Biochemist: The target is DNA repair protein RecO, from unclassified Candidatus Omnitrophota: MAIHTAEAIVLRRYPFRETSVTLSCLTDGYGKVKGLVKGLRAQPNRHRSAMEPCTVNRIVFYDTRTSQLHLVSQCELLDPLEGIQRDLDTARLAALCVELVDTVVPLEEPQPATYRLLKQTLERLALGGDEPQALRAYFIVRLLRLAGFQPQLDQCTGCGQPIHTSGYWSARAGGLLCPSCLHEDPNAEPARPELLEALETLSKSDQPPALDAGLLPGLRQRLDAFLHWRLDKPLKTLTA

The starting minibinder is: DEEDEITEEDERLFIRVVFRAFLIDDPEEMIDMIEEALKKIKNPKLRFKLQLLYKKYKEKYKEEKR

Predicted structure:
């Protein structure tokens, strides 16, 4: 039985039996971990700040030999990220970020870049000052890149030919289609060069870049469709 | 007109409930939280949205007990 200590962001909370909960956590060094917290539901203060989704905690957990459900023996609140809930749009965006991570990150595979991206994004959301739709697009594009799901923008997803000046956006196909492969998606639409340039800038930037506000609705529409087609499960935060 | 004033307190409590509904998969906890919110929130539009959410979780709770 090995004991681990990690900084973790709580992604989601589930009931477990009568008095316990399980947590889905993204850790700084152990990837995504599912942790059992015994007795939490039996306590009078079950709405404690620690172990709430979108909070940063230090956790102590134990490996088990026969399951991916670890025992969490200690959980210390490091940052409640209280500013996330200052308005509905910010709260929804934070919820989307953690739901997306919970969906695309595999269990127990170290993901330090994903942890840093999520933590920095939640901290920026809590602090405020960013254009929310730009930060949203940035987070989605960077997470998809880290998870290996990024849209293919350099070549046709059907035939592999380079695409330099024209092409068709297909969320269903996972990126661009050339005219010869358009049959693969009857709903593909002509690519807008400014949106492709914005997606490339978002993918390559280490910080959220400044984007023309006029591009944000088109980016949102295309990224949301991409998530709809490419993820195994629908996102509650995307459809609500 | 049909003005319904939404206080900052009511809005924050509503946001807290909605935020947790996305990320806490526990109908019993959500039922309790919505009941407490309905005791405090006065605005009819927010109350209506909470009552719809409450009904949803009451049905989920009944299904889990079957």

Structural biologist: All structures and binding changes here are computed predictions, unconfirmed by measurement.

Biochemist: The first step makes Arg12→Phe and Phe22→Tyr in the binder's first helix. Arg12 has no steady contact, while Phe22 lies against target Arg92, Ala95, Lys236, Thr237 and Ala240. Does the predicted grip weaken or strengthen?

Structural biologist: Neither, so the starting design remains our template, the best so far. Phe12 finds no steady partner. Tyr22 loses target Ala240 but hydrogen-bonds to Arg92, suggesting room for either ring.

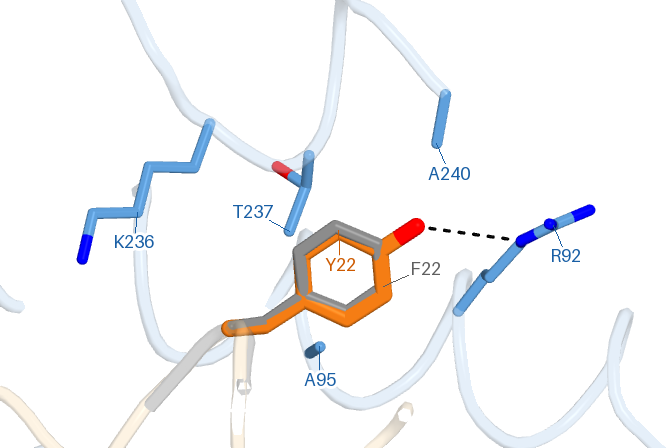
Phe22→Tyr near target Arg92, Ala95 and Lys236, with the old side chain gray, the new one orange and target residues blue. In every panel, a dashed line is a polar contact in that particular model; the text follows the consensus of the predictions, so the two can differ.

Biochemist: Next, Phe22→Tyr comes with Phe19→Ser. Phe19 nestles among target Cys54, Ile84, Gln85, Ala91 and Ala95. Does the modelled variant hold on as well as before?

Structural biologist: No, far less well. Ser19 only grazes target Gln85 and Ala91. Since Tyr22 was tolerated earlier, the likely cause is a small polar residue leaving a largely hydrophobic pocket empty.

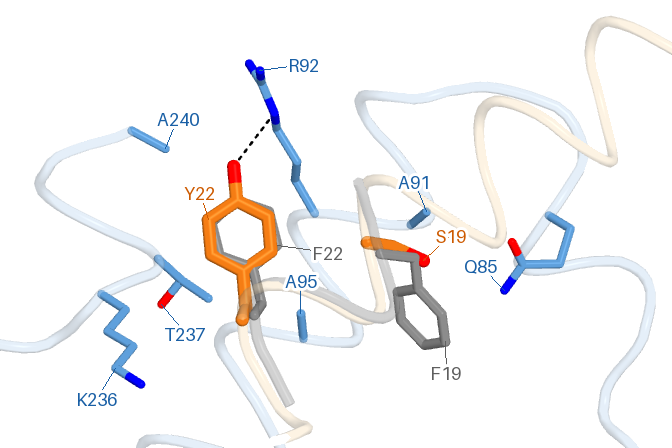
Phe19→Ser and Phe22→Tyr, with target Gln85, Ala91, Arg92 and Ala95.

Biochemist: Take Arg16→Gln with Glu29→Gly. Arg16 brushes target Gln85; Glu29, in the binder's second helix, forms a salt bridge with target Arg13 but sits near Glu52. Is the predicted effect enhancing, neutral or detrimental?

Structural biologist: Detrimental. Gln16 still brushes Gln85, Gly29 has no steady contact, and binder Asp26 and Glu28 lose their salt bridges to target Arg41. Glycine may loosen the helix, though neither substitution is isolated.

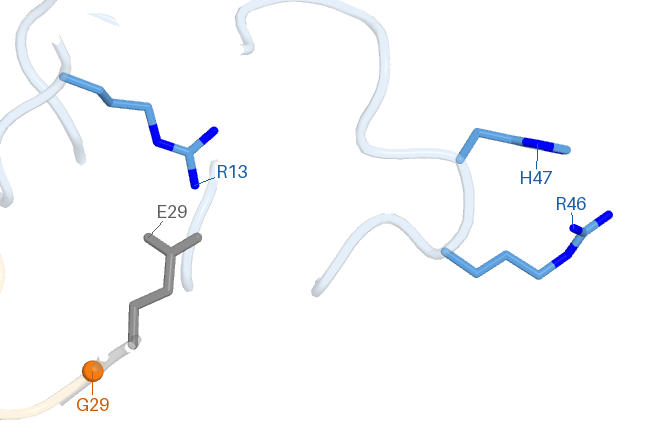
Glu29→Gly, with target Arg13, Arg46 and His47.

Biochemist: Now Phe19→Ile and Leu23→Ile. Leu23 touches target Pro53, Ala95 and Val98, and its backbone hydrogen-bonds to that of Arg13. Does computed binding improve on the template?

Structural biologist: No, it declines sharply. Ile19 retains only target Ala91, Ile23 trades Ala95 for Arg12, and binder Asp25 loses its salt bridge to target Lys236. Branching close to the backbone may fit poorly at either position.

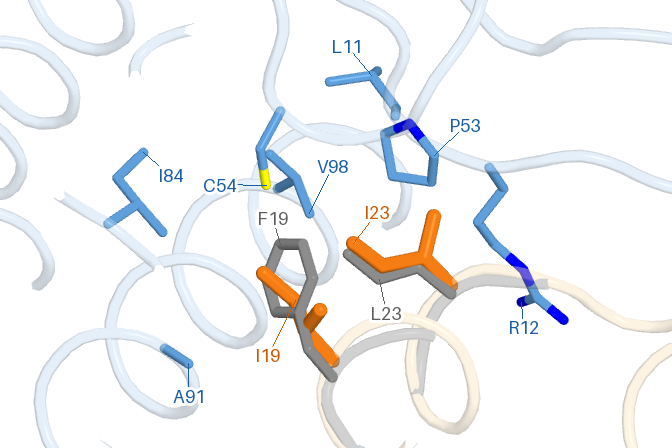
Phe19→Ile and Leu23→Ile, with target Pro53, Cys54, Ala91 and Val98.

Biochemist: What do Ile6→Val and Phe19→Leu do to the predicted grip? Ile6 is a loop residue with no steady contact, while Phe19 fills that pocket.

Structural biologist: They leave it essentially unchanged, and the template stays. Val6 has no partner either. Leu19 keeps target Ala91 and Ala95, and binder Arg16 settles against target Gln85. The pocket apparently does not require an aromatic ring.

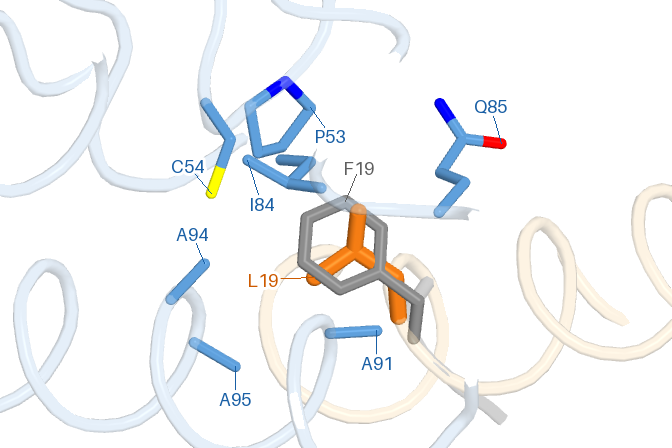
Phe19→Leu, with target Cys54, Ile84, Ala91 and Ala95.

Biochemist: Consider Arg20→Tyr with Lys45→Arg. Arg20 forms a salt bridge with target Glu52; Lys45, in the binder's third helix, has no steady contact. Is the variant expected to hold on as well?

Structural biologist: Yes, about as well, so neither is adopted. Tyr20 hydrogen-bonds to target Glu52 and rests against it and Pro53, perhaps compensating for the lost charge pair. Arg45 remains unengaged.

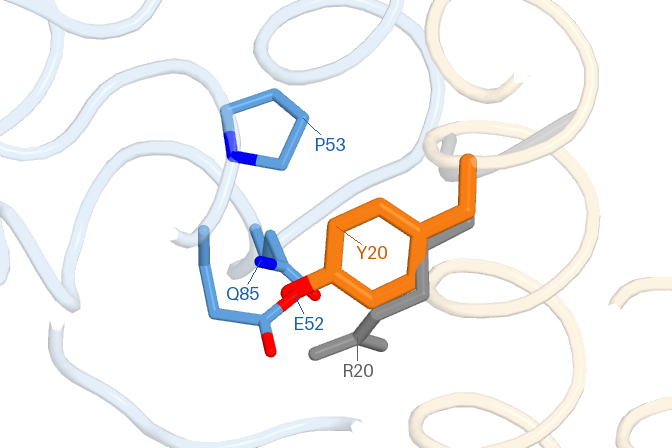
Arg20→Tyr, with target Glu52, Pro53 and Gln85.

Biochemist: How would you classify the predicted effect of Ile15→Leu with Phe22→Leu? Ile15 touches target Gln85, Asp87 and Leu88, and besides its ring contacts, Phe22 has a backbone hydrogen bond to target Arg12.

Structural biologist: Strongly detrimental. Leu15 loses Gln85, while Leu22 loses Lys236, Ala240 and the hydrogen bond. Leucine may be too small to span the surface the ring covers, but either substitution could contribute.

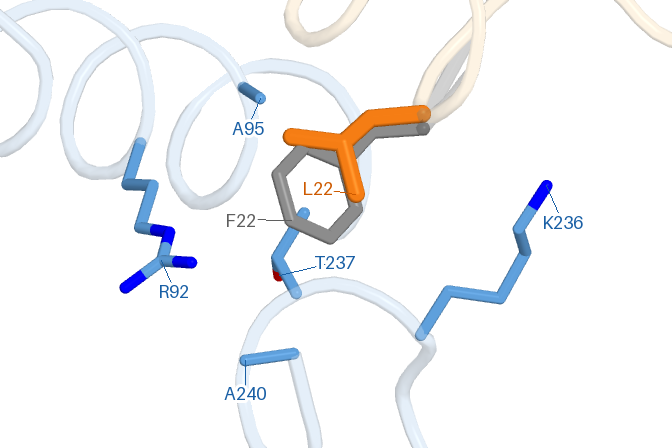
Phe22→Leu, with target Arg92, Ala95, Lys236 and Ala240.

Biochemist: The next step pairs Phe19→Ala with Ile24→Val. Ile24, in the loop after the first helix, leans on target Arg13 and Pro53. Is modelled binding better than the template's?

Structural biologist: No, it is much poorer. Ala19 scarcely reaches target Ala91, and Val24 only skims Arg13 and Lys236. Binder Leu23 also loses its backbone bond to target Arg13, so shrinking these side chains probably unseats the region.

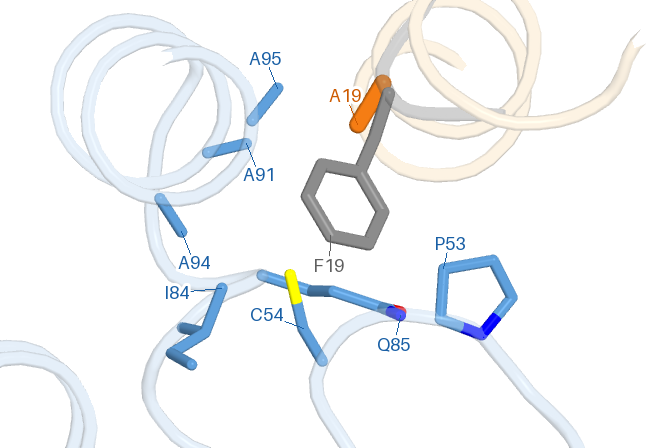
Phe19→Ala, with target Cys54, Ile84, Ala91 and Ala95.

Biochemist: Ile24 and Glu29 both contact target Arg13. Does Ile24→Pro with Glu29→Gln weaken or strengthen the computed grip?

Structural biologist: It weakens it greatly. Pro24 shifts to target Arg12, and Gln29 makes only glancing contact with Arg13 and Glu52. Backbone bonds from binder Phe22 and Leu23 to the target strand disappear. Proline's rigid ring may distort the loop, though its share is uncertain.

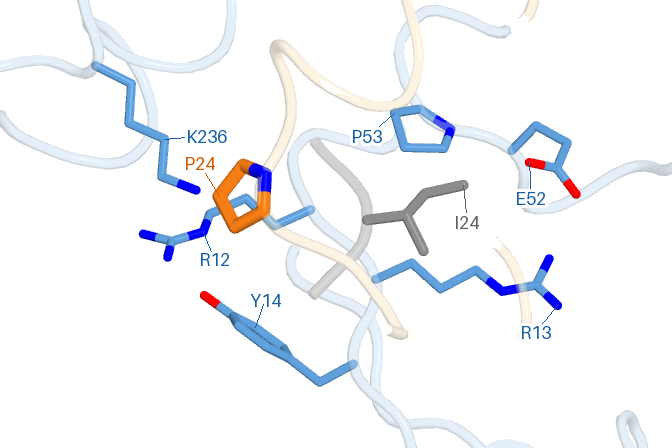
Ile24→Pro, with target Arg12, Arg13 and Pro53.

Biochemist: Ile15→Leu returns, now with Ile24→Asp, changing the residues beside target Leu88 and Pro53. Does this hold on as well in the prediction?

Structural biologist: No, far less well. Leu15 keeps the old contacts and adds target Arg86. Asp24 forms a salt bridge with Lys236 but abandons Arg13 and Pro53. That probably repays the lost hydrophobic contact poorly, although Leu15 is not cleared.

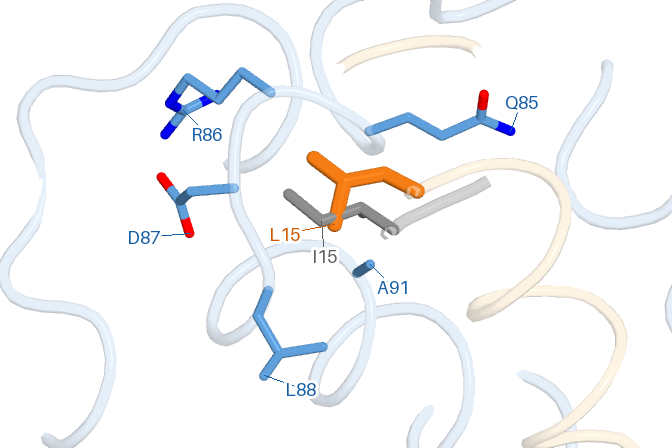
Ile15→Leu, with target Gln85, Arg86, Asp87 and Leu88.

Biochemist: And Arg16→Lys with Glu29→Arg? The old residues lie by target Gln85 and Arg13, respectively. Is the expected effect enhancing, neutral or detrimental?

Structural biologist: Severely detrimental. Arg29 pairs with target Glu52 but faces Arg13, Lys16 sits near target Arg48, and binder Ile24 slips off Arg13. Repulsion from this arginine-rich surface is a plausible cause.

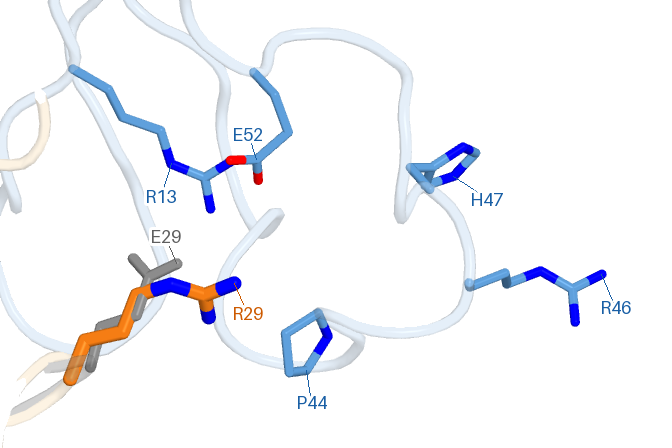
Glu29→Arg, with target Arg13, Arg46 and Glu52.

Biochemist: Now Arg12→Phe comes with Arg20→Leu, replacing an unengaged binder arginine and the one paired with target Glu52. Does predicted binding improve?

Structural biologist: Yes, and this becomes the template. Leu20 rests against Glu52, and binder Arg16 takes over the salt bridge, so the design may gain packing while keeping a charge pair. Phe12 still lacks steady contact, which points to Leu20 without proving it.

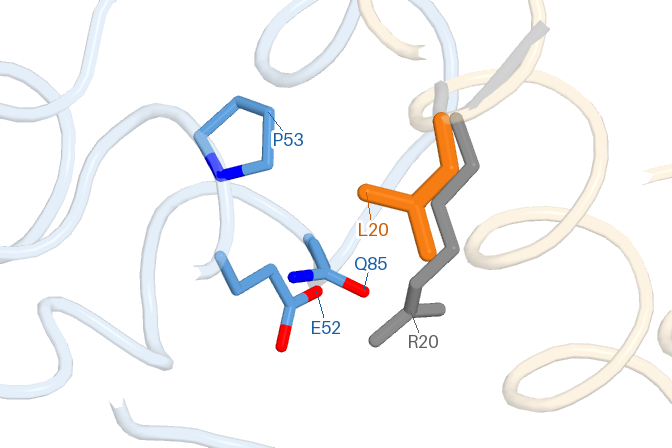
Arg20→Leu, with target Glu52, Pro53 and Gln85.

Biochemist: On that template, what do Ile15→Ser and Phe19→Met do to the modelled grip? Ile15 lies along target Gln85, Asp87 and Leu88, and Phe19 occupies the pocket by Cys54.

Structural biologist: They strengthen it, and both join the template. Ser15 hydrogen-bonds to the backbone of target Asp87 and Leu88, while Met19 touches Cys54, Gln85 and Ala91. Binder Phe12 now reaches target Glu82 and Gln85, and binder Glu11 meets Asp87. A small hydroxyl-bearing residue and a flexible hydrophobic one may seat the helix better, but I cannot divide the credit.

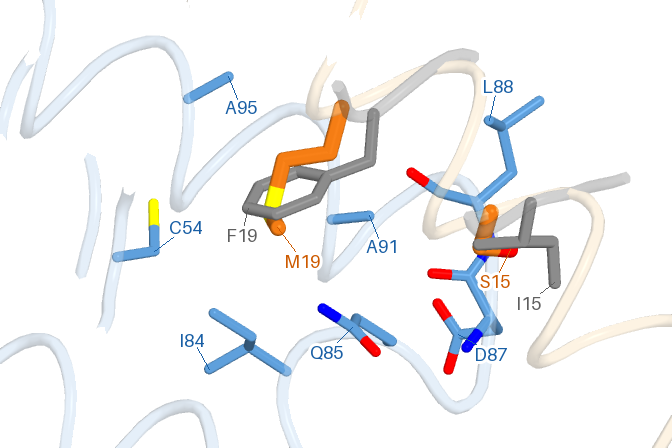
Ile15→Ser and Phe19→Met, with target Cys54, Gln85, Asp87, Leu88 and Ala91.

Biochemist: Next are Glu11→Ala and Glu29→Ile. Glu11 touches target Asp87 and hydrogen-bonds to the Leu88 backbone; Glu29 still pairs with Arg13. Is the variant predicted to hold on as well?

Structural biologist: Yes, about equally, so the template stands. Ala11 only brushes target Gln85 and Arg86. Ile29 lies against Arg46 and His47, and binder Glu28 gains a salt bridge to Arg46. These may offset the losses, so the Arg13 charge pair seems replaceable.

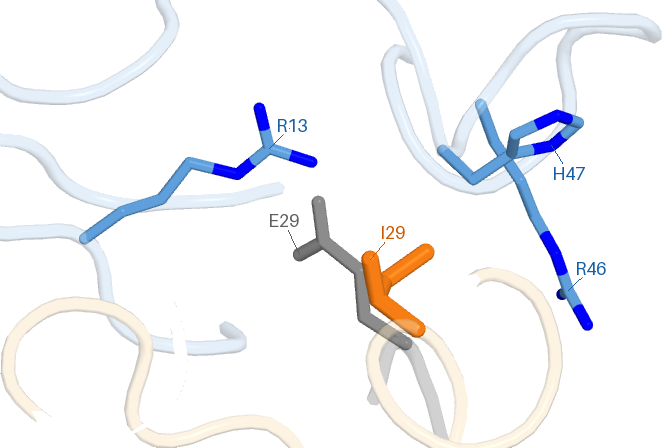
Glu29→Ile, with target Arg13, Arg46 and His47.

Biochemist: How would you classify the computed effect of Ser15→Asp with Glu29→Phe? Ser15 bonds to the backbone of target Asp87 and Leu88, and Glu29 to the Arg13 side chain.

Structural biologist: Detrimental, so neither is kept. Asp15 retains the bond to Leu88 but loses the one to Asp87, Phe29 rests on Arg13, and binder Met19 loses target Gln85. A negative charge beside Asp87 may be unwelcome, though Phe29 could contribute.

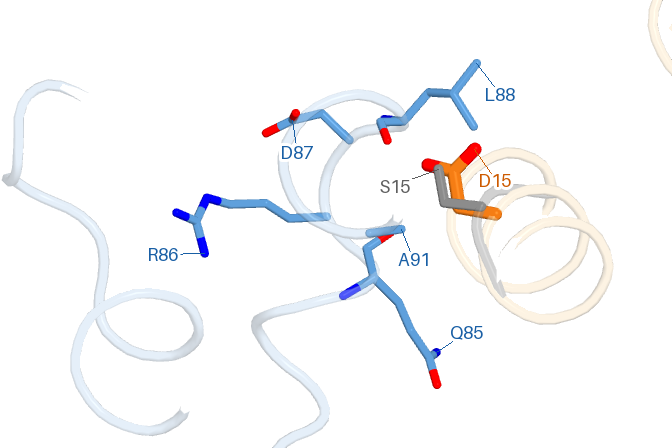
Ser15→Asp, with target Gln85, Asp87 and Leu88.

Biochemist: Which design comes out best overall?

Structural biologist: The one carrying Arg12→Phe, Ile15→Ser, Phe19→Met and Arg20→Leu, predicted to bind far better than the start, with a confidently modelled interface: DEEDEITEEDEFLFSRVVMLAFLIDDPEEMIDMIEEALKKIKNPKLRFKLQLLYKKYKEKYKEEKR

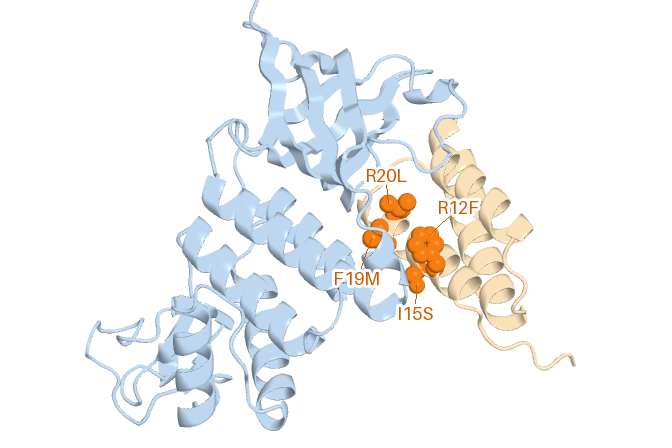
The whole final complex, target pale blue and binder pale orange, with side chains that differ from the start as orange spheres.

Biochemist: What does this target want from a binder?

Structural biologist: The predictions favor a largely hydrophobic helix face, though substitutions came in pairs, so individual preferences are inferences. Binder position 19 suits methionine, phenylalanine or leucine against target Ala91 and its neighbors. Position 22 suits an aromatic ring between target Arg92 and Lys236. Serine at 15 can bond to the target backbone at Asp87 and Leu88, and leucine at 20 covers Glu52 and Pro53, with binder Arg16 supplying the salt bridge.

The models also favor keeping binder Leu23 and Ile24 against target Pro53, with the backbones of Leu23 and Asp25 bonded to target Arg13. Binder Asp25, Asp26, Glu28, Glu29 and Asp32 complement the nearby target arginines, although isoleucine is tolerated at 29. Avoid what accompanied predicted losses: serine, alanine or isoleucine at 19; leucine at 22; isoleucine at 23; valine, proline or aspartate at 24; leucine or aspartate at 15; and arginine or glycine at 29, with glutamine and phenylalanine there also suspect.